Mutating an antibody Fv against 4a-hydroxytetrahydrobiopterin dehydratase

The target was a bacterial 4a-hydroxytetrahydrobiopterin dehydratase: MWAEDNGKLKKTFEFKDFQEAFGFMTRIAFIAEAHNHHPNWSNVYNKVFIELTTHDAGNTVTEKDRKLAQAIDNI

The starting antibody Fv, numbered sequentially along its heavy (H:) and light (L:) chains, was: VH: EVQLVQSGAEVKKPGSSVKVSCKASGGSFRDADVSWVRQAPGQGLEWMGGILPIFDATNYAQKFQGRVTITADESTSTAYMELSSLRSEDTAVYYCARGPFGDDDDDHSWGQGTLVTVSS VL: NFMLTQPHSVSESPGKTVTISCTRSSGSIGKHNVYWYQQRPGSAPTTVIYRDDKRLSGVPDRFSGSIDSSSNSASLTISGLKTEDEADYYCQSYDGSLAEKVFGGGTKLTVL

Predicted starting complex, target first:
């Protein structure tokens, strides 16, 4: 469930290990490029933290963020 | 060894809020996966939510969404859980639990629990 | 989004071996780490097993965890049972879609 906070969509994902977390991020990289919309994110070991916002809309949540969020959830 | 010390038992009226604290002794929460877990009398363990302070990220179980707020104060090594709109069904022992954030870290600990009784 | 089913209770004699199952109702048990917790009466839980099969420091080697992909379950096995092992045992896994931790219903172990 993505949380909307301070103009951002935020979600944390947890995996079995680093390899699974990195594979997930790799899949997102291709999806993000296809959407021409990219996350602000970080990873420590098996956990991935993702923030989505639209900078040229004044750092707010837009349909671009919601579409990317849904595509990430469908991985 | 990190020890988690929780605030004392509370008796609350329906409709009020409670805020339980969890202080890490001999360590911090910065590199931790912190959970709040409750246990109603005679019942099992129920995950309420958690915080990953290094990400400044919180997650809440759907059942508690909108009623629970979890925070951490790194300067005092203390995590907090606040539950609002209390009902008699919220009578339970509330635990904080600390798990590792990285690989092969076996730093797991549980607080002693905080009994919250909700009665009129 | 899924349940972890444990037997409500198990019992066995001192010196024997018991296995407590934890069956995941949907999604693969092997996709996320499984944890096991022990709770003695009147006490807070303690962690026994983390990441499927790793014992926490100080946990006796007669405790072991395992994963069985074919039955979609995790197991806690306790050999050489002692009366001090009498407790409630909970498994825990993760719901990747909801980003939530999920506990099994718990198993009361009685050592007769």
């Amino acid at each position: 469930m993505w949380a909307e906070d301070n103009g951002k969509l935020k979600k944390t994902f947890e995996f079995k290990d680093f390899q699974e977390a990195f594979g997930f991020m790799t899949r997102i990289a291709f999806i993000a490029e296809a959407h021409n919309h990219h996350p602000n994110w970080s990873n420590v070991y098996n956990k991935v933290f993702i923030e989505l916002t639209t900078h040229d809309a004044g750092n707010t949540v837009t349909e671009k963020d919601r579409k990317l969020a849904q595509a990430i959830d469908n991985i | 060894e990190v020890q988690l010390v929780q605030s004392g038992a509370e008796v609350k009226k329906p409709g009020s809020s409670v805020k339980v604290s969890c202080k890490a002794s001999g360590g911090s929460f910065r590199d931790a996966d912190v959970s709040w877990v409750r246990q109603a009398p005679g019942q099992g363990l129920e995950w309420m939510g958690g915080i990953l302070p290094i990400f400044d990220a919180t997650n809440y179980a759907q059942k508690f969404q909108g009623r629970v707020t979890i925070t951490a104060d790194e300067s005092t090594s203390t995590a907090y859980m606040e539950l609002s709109s209390l009902r008699s069904e919220d009578t339970a022992v509330y635990y904080c639990a600390r798990g590792p954030f990285g690989d092969d870290d076996d730093d797991h600990s549980w607080g002693q629990g905080t009994l919250v009784t909700v009665s009129s | 989004n899924f349940m972890l089913t444990q037997p409500h209770s198990v019992s066995e004699s001192p010196g024997k071996t018991v296995t407590i199952s934890c069956t995941r109702s949907s999604g693969s048990i092997g996709k996320h780490n499984v944890y096991w917790y022990q709770q003695r009466p009147g006490s807070a839980p303690t962690t026994v097993i983390y990441r499927d099969d790793k014992r926490l420091s100080g946990v006796p080697d007669r405790f072991s965890g395992s994963i069985d992909s074919s039955s979609n379950s995790a197991s806690l096995t306790i050999s050489g049972l002692k009366t001090e092992d009498e407790a409630d045992y909970y498994c825990q896994s993760y719901d990747g879609s909801l980003a939530e931790k999920v506990f099994g219903g718990g198993t009361k172990l009685t050592v007769l």

Every structure and outcome here came from a computer prediction, and none was measured at the bench.

1. The first mutant carried H:N59S in CDR-H2, where H:Asn59 only grazed the target's Thr12. Predicted affinity was about the same, and the starting design remained the baseline. The serine found no lasting partner, and H:Phe55 stopped resting against the target's Lys47. The asparagine had probably been contributing little at this stage.

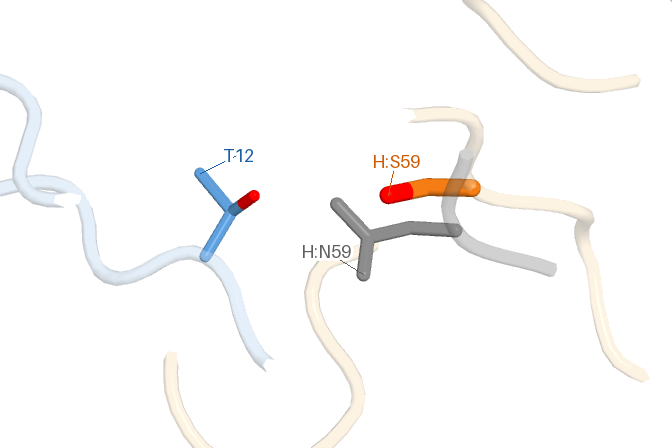
H:N59S is shown with the old side chain in gray, the new one in orange and the target's Thr12 in blue. Here and below, any dashes link polar atoms that lie close in one sampled model; the text goes by what most predictions agree on, which may be fewer bonds.

2. Next came L:N33F in CDR-L1. L:Asn33 lay against the target's Lys16 and hydrogen-bonded to its backbone. The mutation was predicted to weaken binding and was dropped. The complex could not be modelled reliably, so the new contacts were unknown. A phenyl ring cannot reproduce an amide's hydrogen bond, which may have been part of the cost.

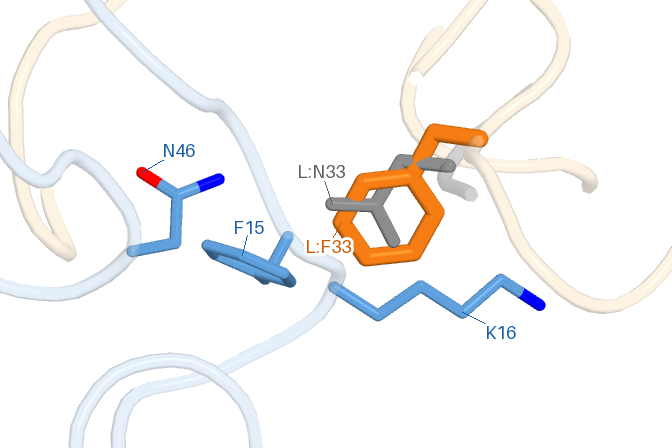
L:N33F is shown with the target's Phe15, Lys16 and Asn46.

3. L:N33E replaced the same asparagine, the partner of the target's Lys16 backbone, with an acid. This mutant was a poorer predicted binder than the baseline. Again no dependable structure emerged. Glutamate might seem a natural neighbor for lysine, but the original hydrogen bond went to the main chain, and a carboxylate may have been a poor substitute for an amide there.

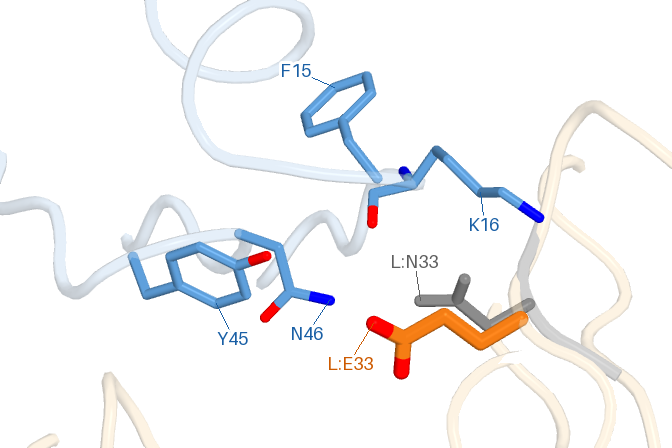
L:N33E is shown with the target's Phe15, Lys16, Tyr45 and Asn46.

4. This mutant combined H:D33E and L:H32K. H:Asp33, in CDR-H1, touched the target's Lys47 and sat near the like charge of its Glu14, while L:His32, in CDR-L1, hydrogen-bonded to the Glu14 backbone. Predicted affinity was far lower, and both mutations were discarded. There was no trustworthy model to inspect. A longer acid might have increased the repulsion, or lysine might have lost the histidine's bond, but the effects could not be separated.

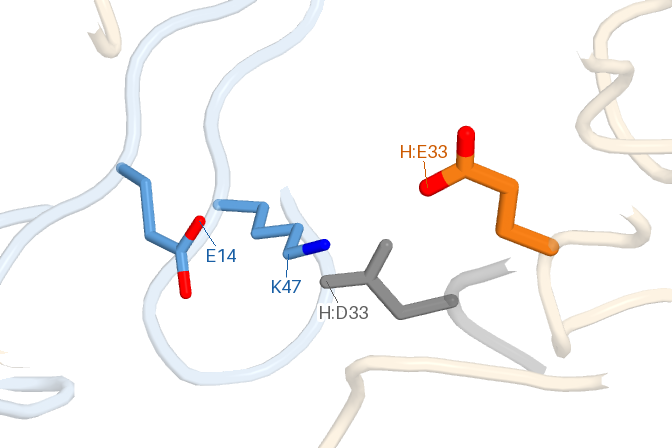
H:D33E is shown with the target's Glu14 and Lys47.

5. L:N33W was paired with L:S97D in CDR-L3. L:Asn33 held the target's Lys16, and the backbone of L:Ser97 hydrogen-bonded to the target's Lys11. The pair was predicted to impair binding, so the baseline stood. Both new residues kept those contacts, but L:His32 lost its bond to the target's Glu14 backbone. The bulky tryptophan may have displaced its neighbor, although the aspartate could also have contributed.

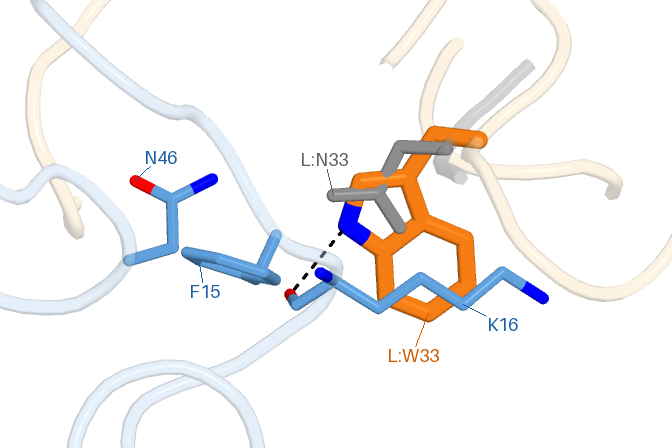
L:N33W is shown with the target's Phe15, Lys16 and Asn46.

6. L:A99S added a hydroxyl in CDR-L3, where L:Ala99 made only glancing contact with the target's Lys11 and Thr12. It was predicted to strengthen binding and became the baseline. The serine formed a hydrogen bond to the Thr12 backbone. It apparently satisfied an available polar group on the target's strand while demanding little extra room.

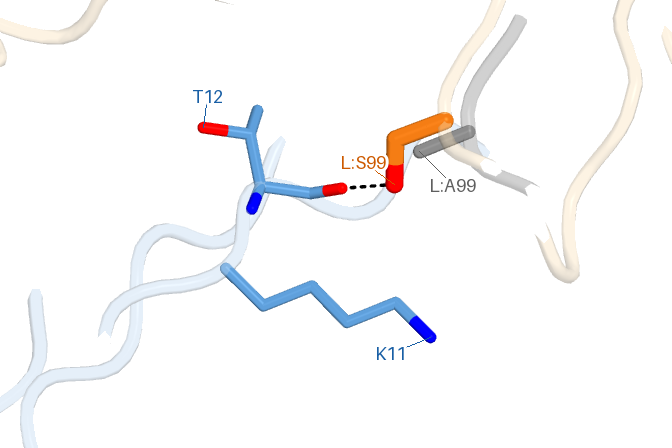
L:A99S is shown with the target's Lys11 and Thr12.

7. On that background, L:Y94K replaced a CDR-L3 tyrosine that rested against the target's Glu14. The mutant was predicted to bind worse and was set aside. Lysine kept the packing and added a salt bridge to Glu14, but L:His32 lost its bond to that residue's backbone, and H:Phe55 lost touch with the target's Ser42. The charge pair seemingly did not repay the disturbance around it.

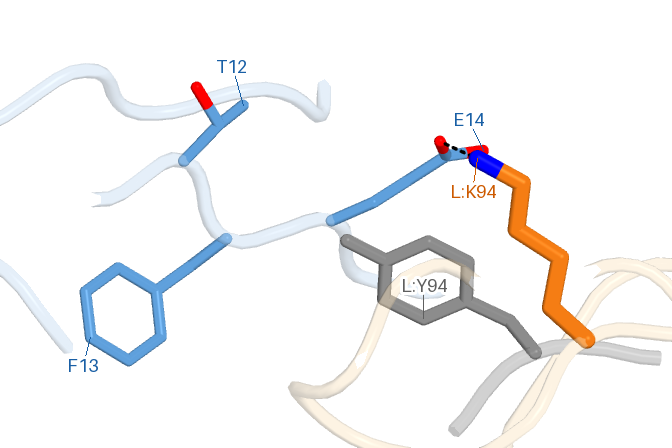
L:Y94K is shown with the target's Thr12, Phe13 and Glu14.

8. H:L52V and H:F101L came together. H:Leu52, in CDR-H2, lay against the target's Thr12 and Lys47. H:Phe101, in CDR-H3, touched the target's Val44 and Lys47, and its backbone hydrogen-bonded to that lysine. Predicted affinity was higher, and both mutations joined the baseline. H:Val52 now met the target's Phe49, while H:Leu101 preserved the phenylalanine's contacts. New hydrogen bonds linked the H:Asp56 backbone to the target's Lys10 and H:Asn59 to its Thr12, though H:Phe55 left Lys47. Smaller side chains may have let the heavy chain settle more snugly, but neither mutation was tested alone.

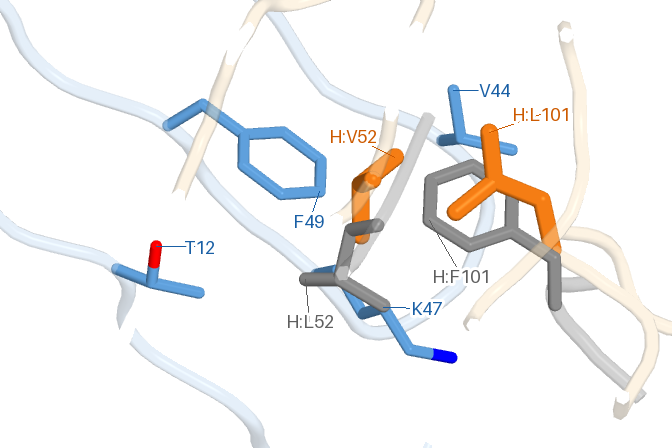
H:L52V and H:F101L are shown with the target's Thr12, Val44, Lys47 and Phe49.

9. L:D52Q put a neutral amide in CDR-L2, where L:Asp52 formed a salt bridge with the target's Lys16. It was predicted to weaken binding greatly and was not kept. Glutamine scarcely reached the lysine. H:Gln65 gained contact with the target's Met1, and L:Tyr94 bonded to its Glu14 backbone, but these did not compensate. The salt bridge was probably an important anchor.

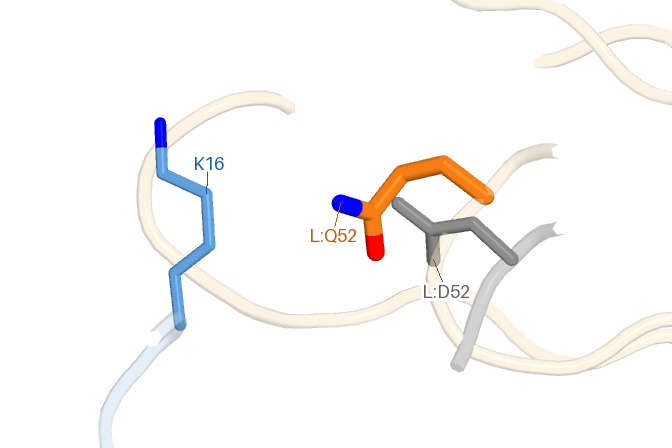
L:D52Q is shown with the target's Lys16.

10. L:G96Q introduced a side chain in CDR-L3, where L:Gly96 had no consistent contact with the target. The mutant was a better predicted binder and became the baseline. Glutamine lay against the target's Phe13 and hydrogen-bonded to its Glu14 backbone, while L:Tyr94 gained a bond to the Thr12 backbone. A long side chain with a neutral polar tip seemed well suited to reaching this strand.

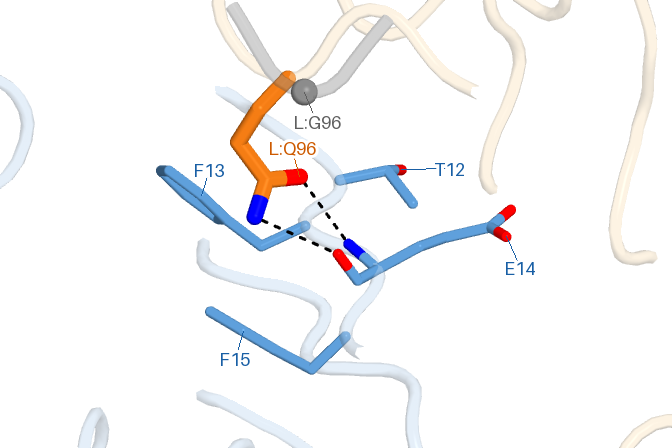
L:G96Q is shown with the target's Thr12, Phe13, Glu14 and Phe15.

11. The next mutant combined L:N33Y and L:L98G. L:Asn33 still held the target's Lys16, and L:Leu98, in CDR-L3, just brushed the target's Met1. It was predicted to bind far worse, leaving the baseline unchanged. Tyrosine kept the Lys16 contacts, glycine bonded main chain to main chain with the target's Glu14, and other gains included a salt bridge from H:Asp56 to Lys10. However, H:Asn59 and L:Tyr94 lost their hydrogen bonds to the target's Thr12, and the L:His32 backbone lost its bond to Lys16. The larger ring, the more flexible loop or both may have shifted the interface.

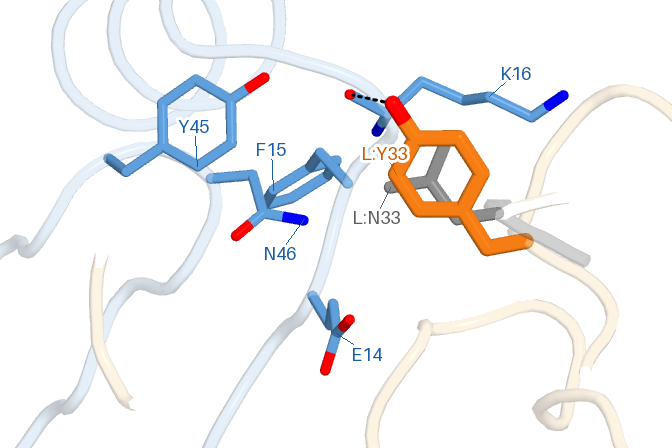
L:N33Y is shown with the target's Glu14, Phe15, Lys16, Tyr45 and Asn46.

12. L:S97V changed a serine whose backbone now hydrogen-bonded to the target's Lys11 and to the main chain of its Met1. Predicted affinity was essentially unchanged, and the baseline kept serine. Valine made the same bonds, which presumably survived because they did not involve the serine's hydroxyl.

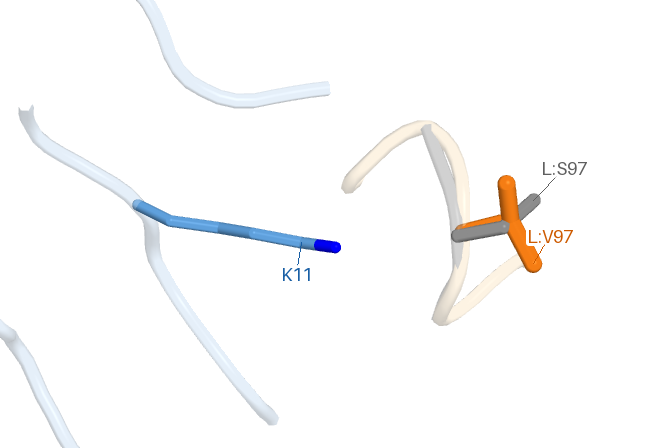
L:S97V is shown with the target's Lys11.

13. L:Y94P replaced the tyrosine that lay against the target's Glu14 and bonded to its Thr12 backbone. The mutation was predicted to impair binding and was dropped. Proline still touched Glu14, and L:Gln96 gained contact with the target's Phe15, but the Thr12 bond vanished, as did the bond from L:His32 to the Glu14 backbone. Tyrosine probably supported neighboring contacts as well as making its own.

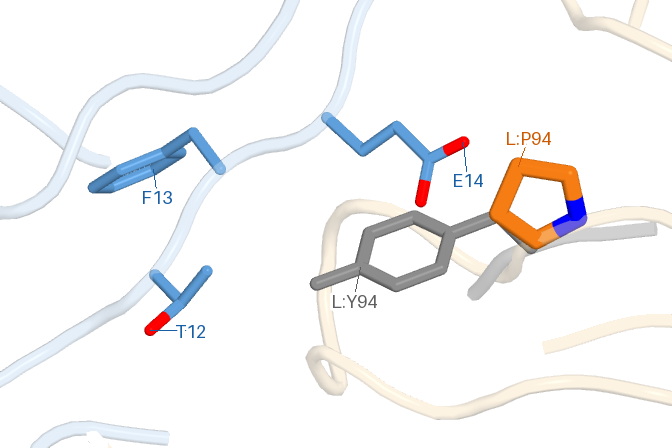
L:Y94P is shown with the target's Thr12, Phe13 and Glu14.

14. H:L101P altered the leucine that sat against the target's Val44 and Lys47. Predicted affinity was lower, so leucine stayed. Proline touched Val44 and made a backbone hydrogen bond to Lys47, but no longer packed against that lysine, which formed a salt bridge with H:Asp33. The lost packing, or proline's constraint on the loop, likely outweighed the polar gains.

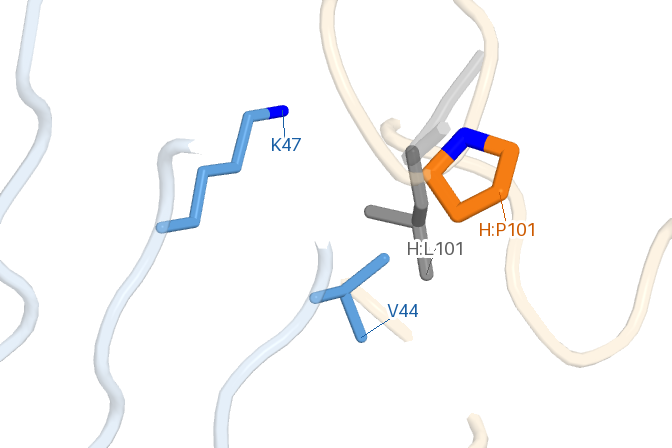
H:L101P is shown with the target's Val44 and Lys47.

15. H:L101R was combined with L:S97D. The leucine touched the target's Val44 and Lys47, and the serine's backbone bonded to its Met1 and Lys11. This was a poorer predicted binder, and neither mutation was kept. Arginine found no stable contact and aspartate retained only the Met1 bond, although H:Asp33 gained packing and a salt bridge with Lys47. A positive charge plausibly fitted badly beside valine and lysine, but L:S97D may have shared the blame.

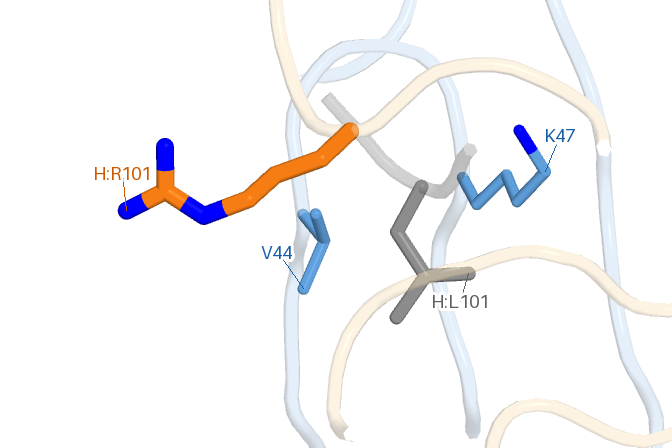
H:L101R is shown with the target's Val44 and Lys47.

16. L:Y94K was tried again, now that the tyrosine bonded to the target's Thr12 backbone as well as touching Glu14. Predicted affinity was far lower than the baseline's, and tyrosine stayed. Lysine again formed a salt bridge with Glu14, but did not bond to Thr12. H:Asn59 also lost its Thr12 bond, and L:His32 its bond to the Glu14 backbone. The penalty may have grown because this baseline had more to lose around Thr12.

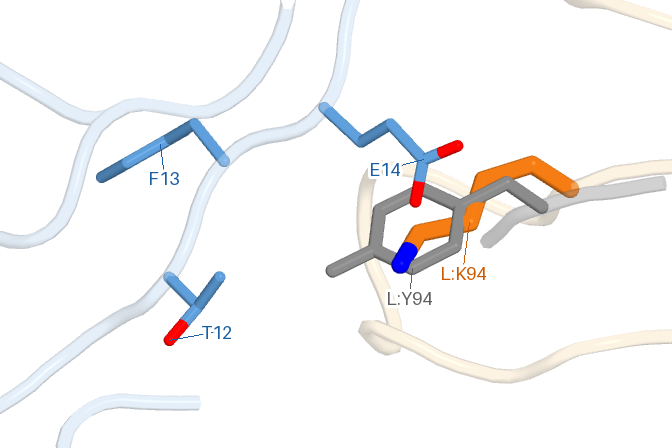
L:Y94K is shown with the target's Thr12, Phe13 and Glu14.

17. L:Y94R put arginine in place of the same tyrosine, beside the target's Thr12 and Glu14. It was predicted to weaken binding sharply and was rejected. Arginine packed and paired with Glu14, but the same hydrogen bonds disappeared as with lysine, and L:Gln96 left the target's Phe13. H:Asp56 gained a salt bridge to the target's Lys10 while approaching the like charge of its Asp5. Once more, new charge pairs seemed a poor trade for the network around the tyrosine.

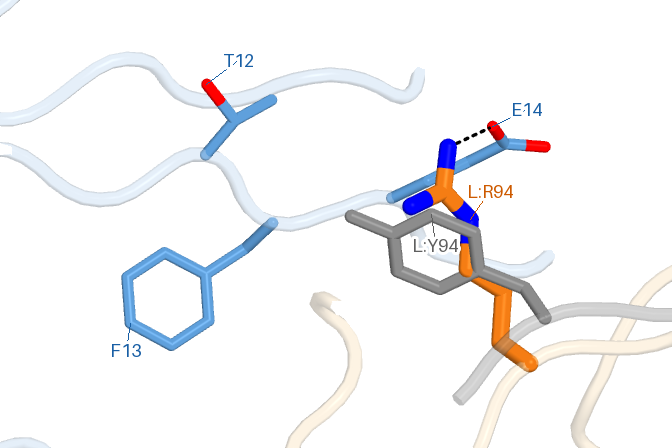
L:Y94R is shown with the target's Thr12, Phe13 and Glu14.

The best design overall was mutant 10, which carried H:L52V, H:F101L, L:G96Q and L:A99S and was predicted to bind far better than the start, with a confidently modelled interface.

Its sequence was: VH: EVQLVQSGAEVKKPGSSVKVSCKASGGSFRDADVSWVRQAPGQGLEWMGGIVPIFDATNYAQKFQGRVTITADESTSTAYMELSSLRSEDTAVYYCARGPLGDDDDDHSWGQGTLVTVSS VL: NFMLTQPHSVSESPGKTVTISCTRSSGSIGKHNVYWYQQRPGSAPTTVIYRDDKRLSGVPDRFSGSIDSSSNSASLTISGLKTEDEADYYCQSYDQSLSEKVFGGGTKLTVL

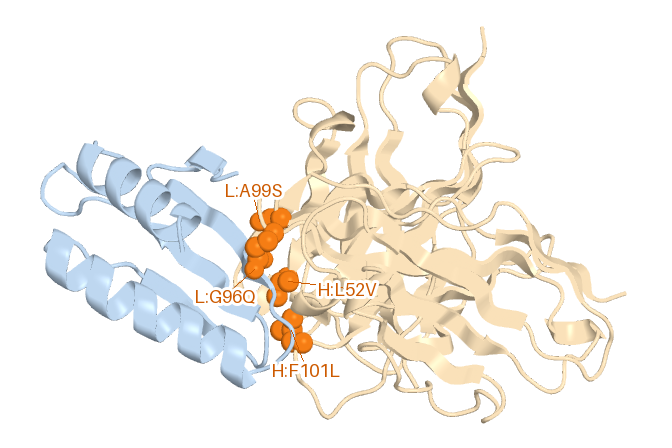
The final complex is shown with the target in pale blue, the binder in pale orange and the side chains that differ from the start as orange spheres.

Taken together, the predictions favored a binder that hydrogen-bonded to the target's backbone from Thr12 to Lys16 through largely uncharged polar side chains. L:Ser99 and L:Tyr94 served Thr12, L:Gln96 and L:His32 served Glu14, and L:Asn33 served Lys16. The side chain of Lys16 called for an acid, supplied by L:Asp52. L:Ser97 worked through its own backbone and could be exchanged for valine.

On the heavy chain, the predictions favored hydrophobic side chains over the target's Val44, Lys47 and Phe49. The moderately sized H:Val52 and H:Leu101 were preferred as a pair, alongside the untested H:Phe55 and H:Ala57.

The predictions disfavored neutralizing L:Asp52, replacing L:Asn33 with an aromatic or acidic residue, and replacing L:Tyr94 or H:Leu101 with proline or a positive charge, although some of those changes were seen only in pairs. The combination of H:D33E and L:H32K also fared badly. Above all, a new salt bridge did not raise predicted affinity when it came at the expense of existing hydrogen bonds or packing.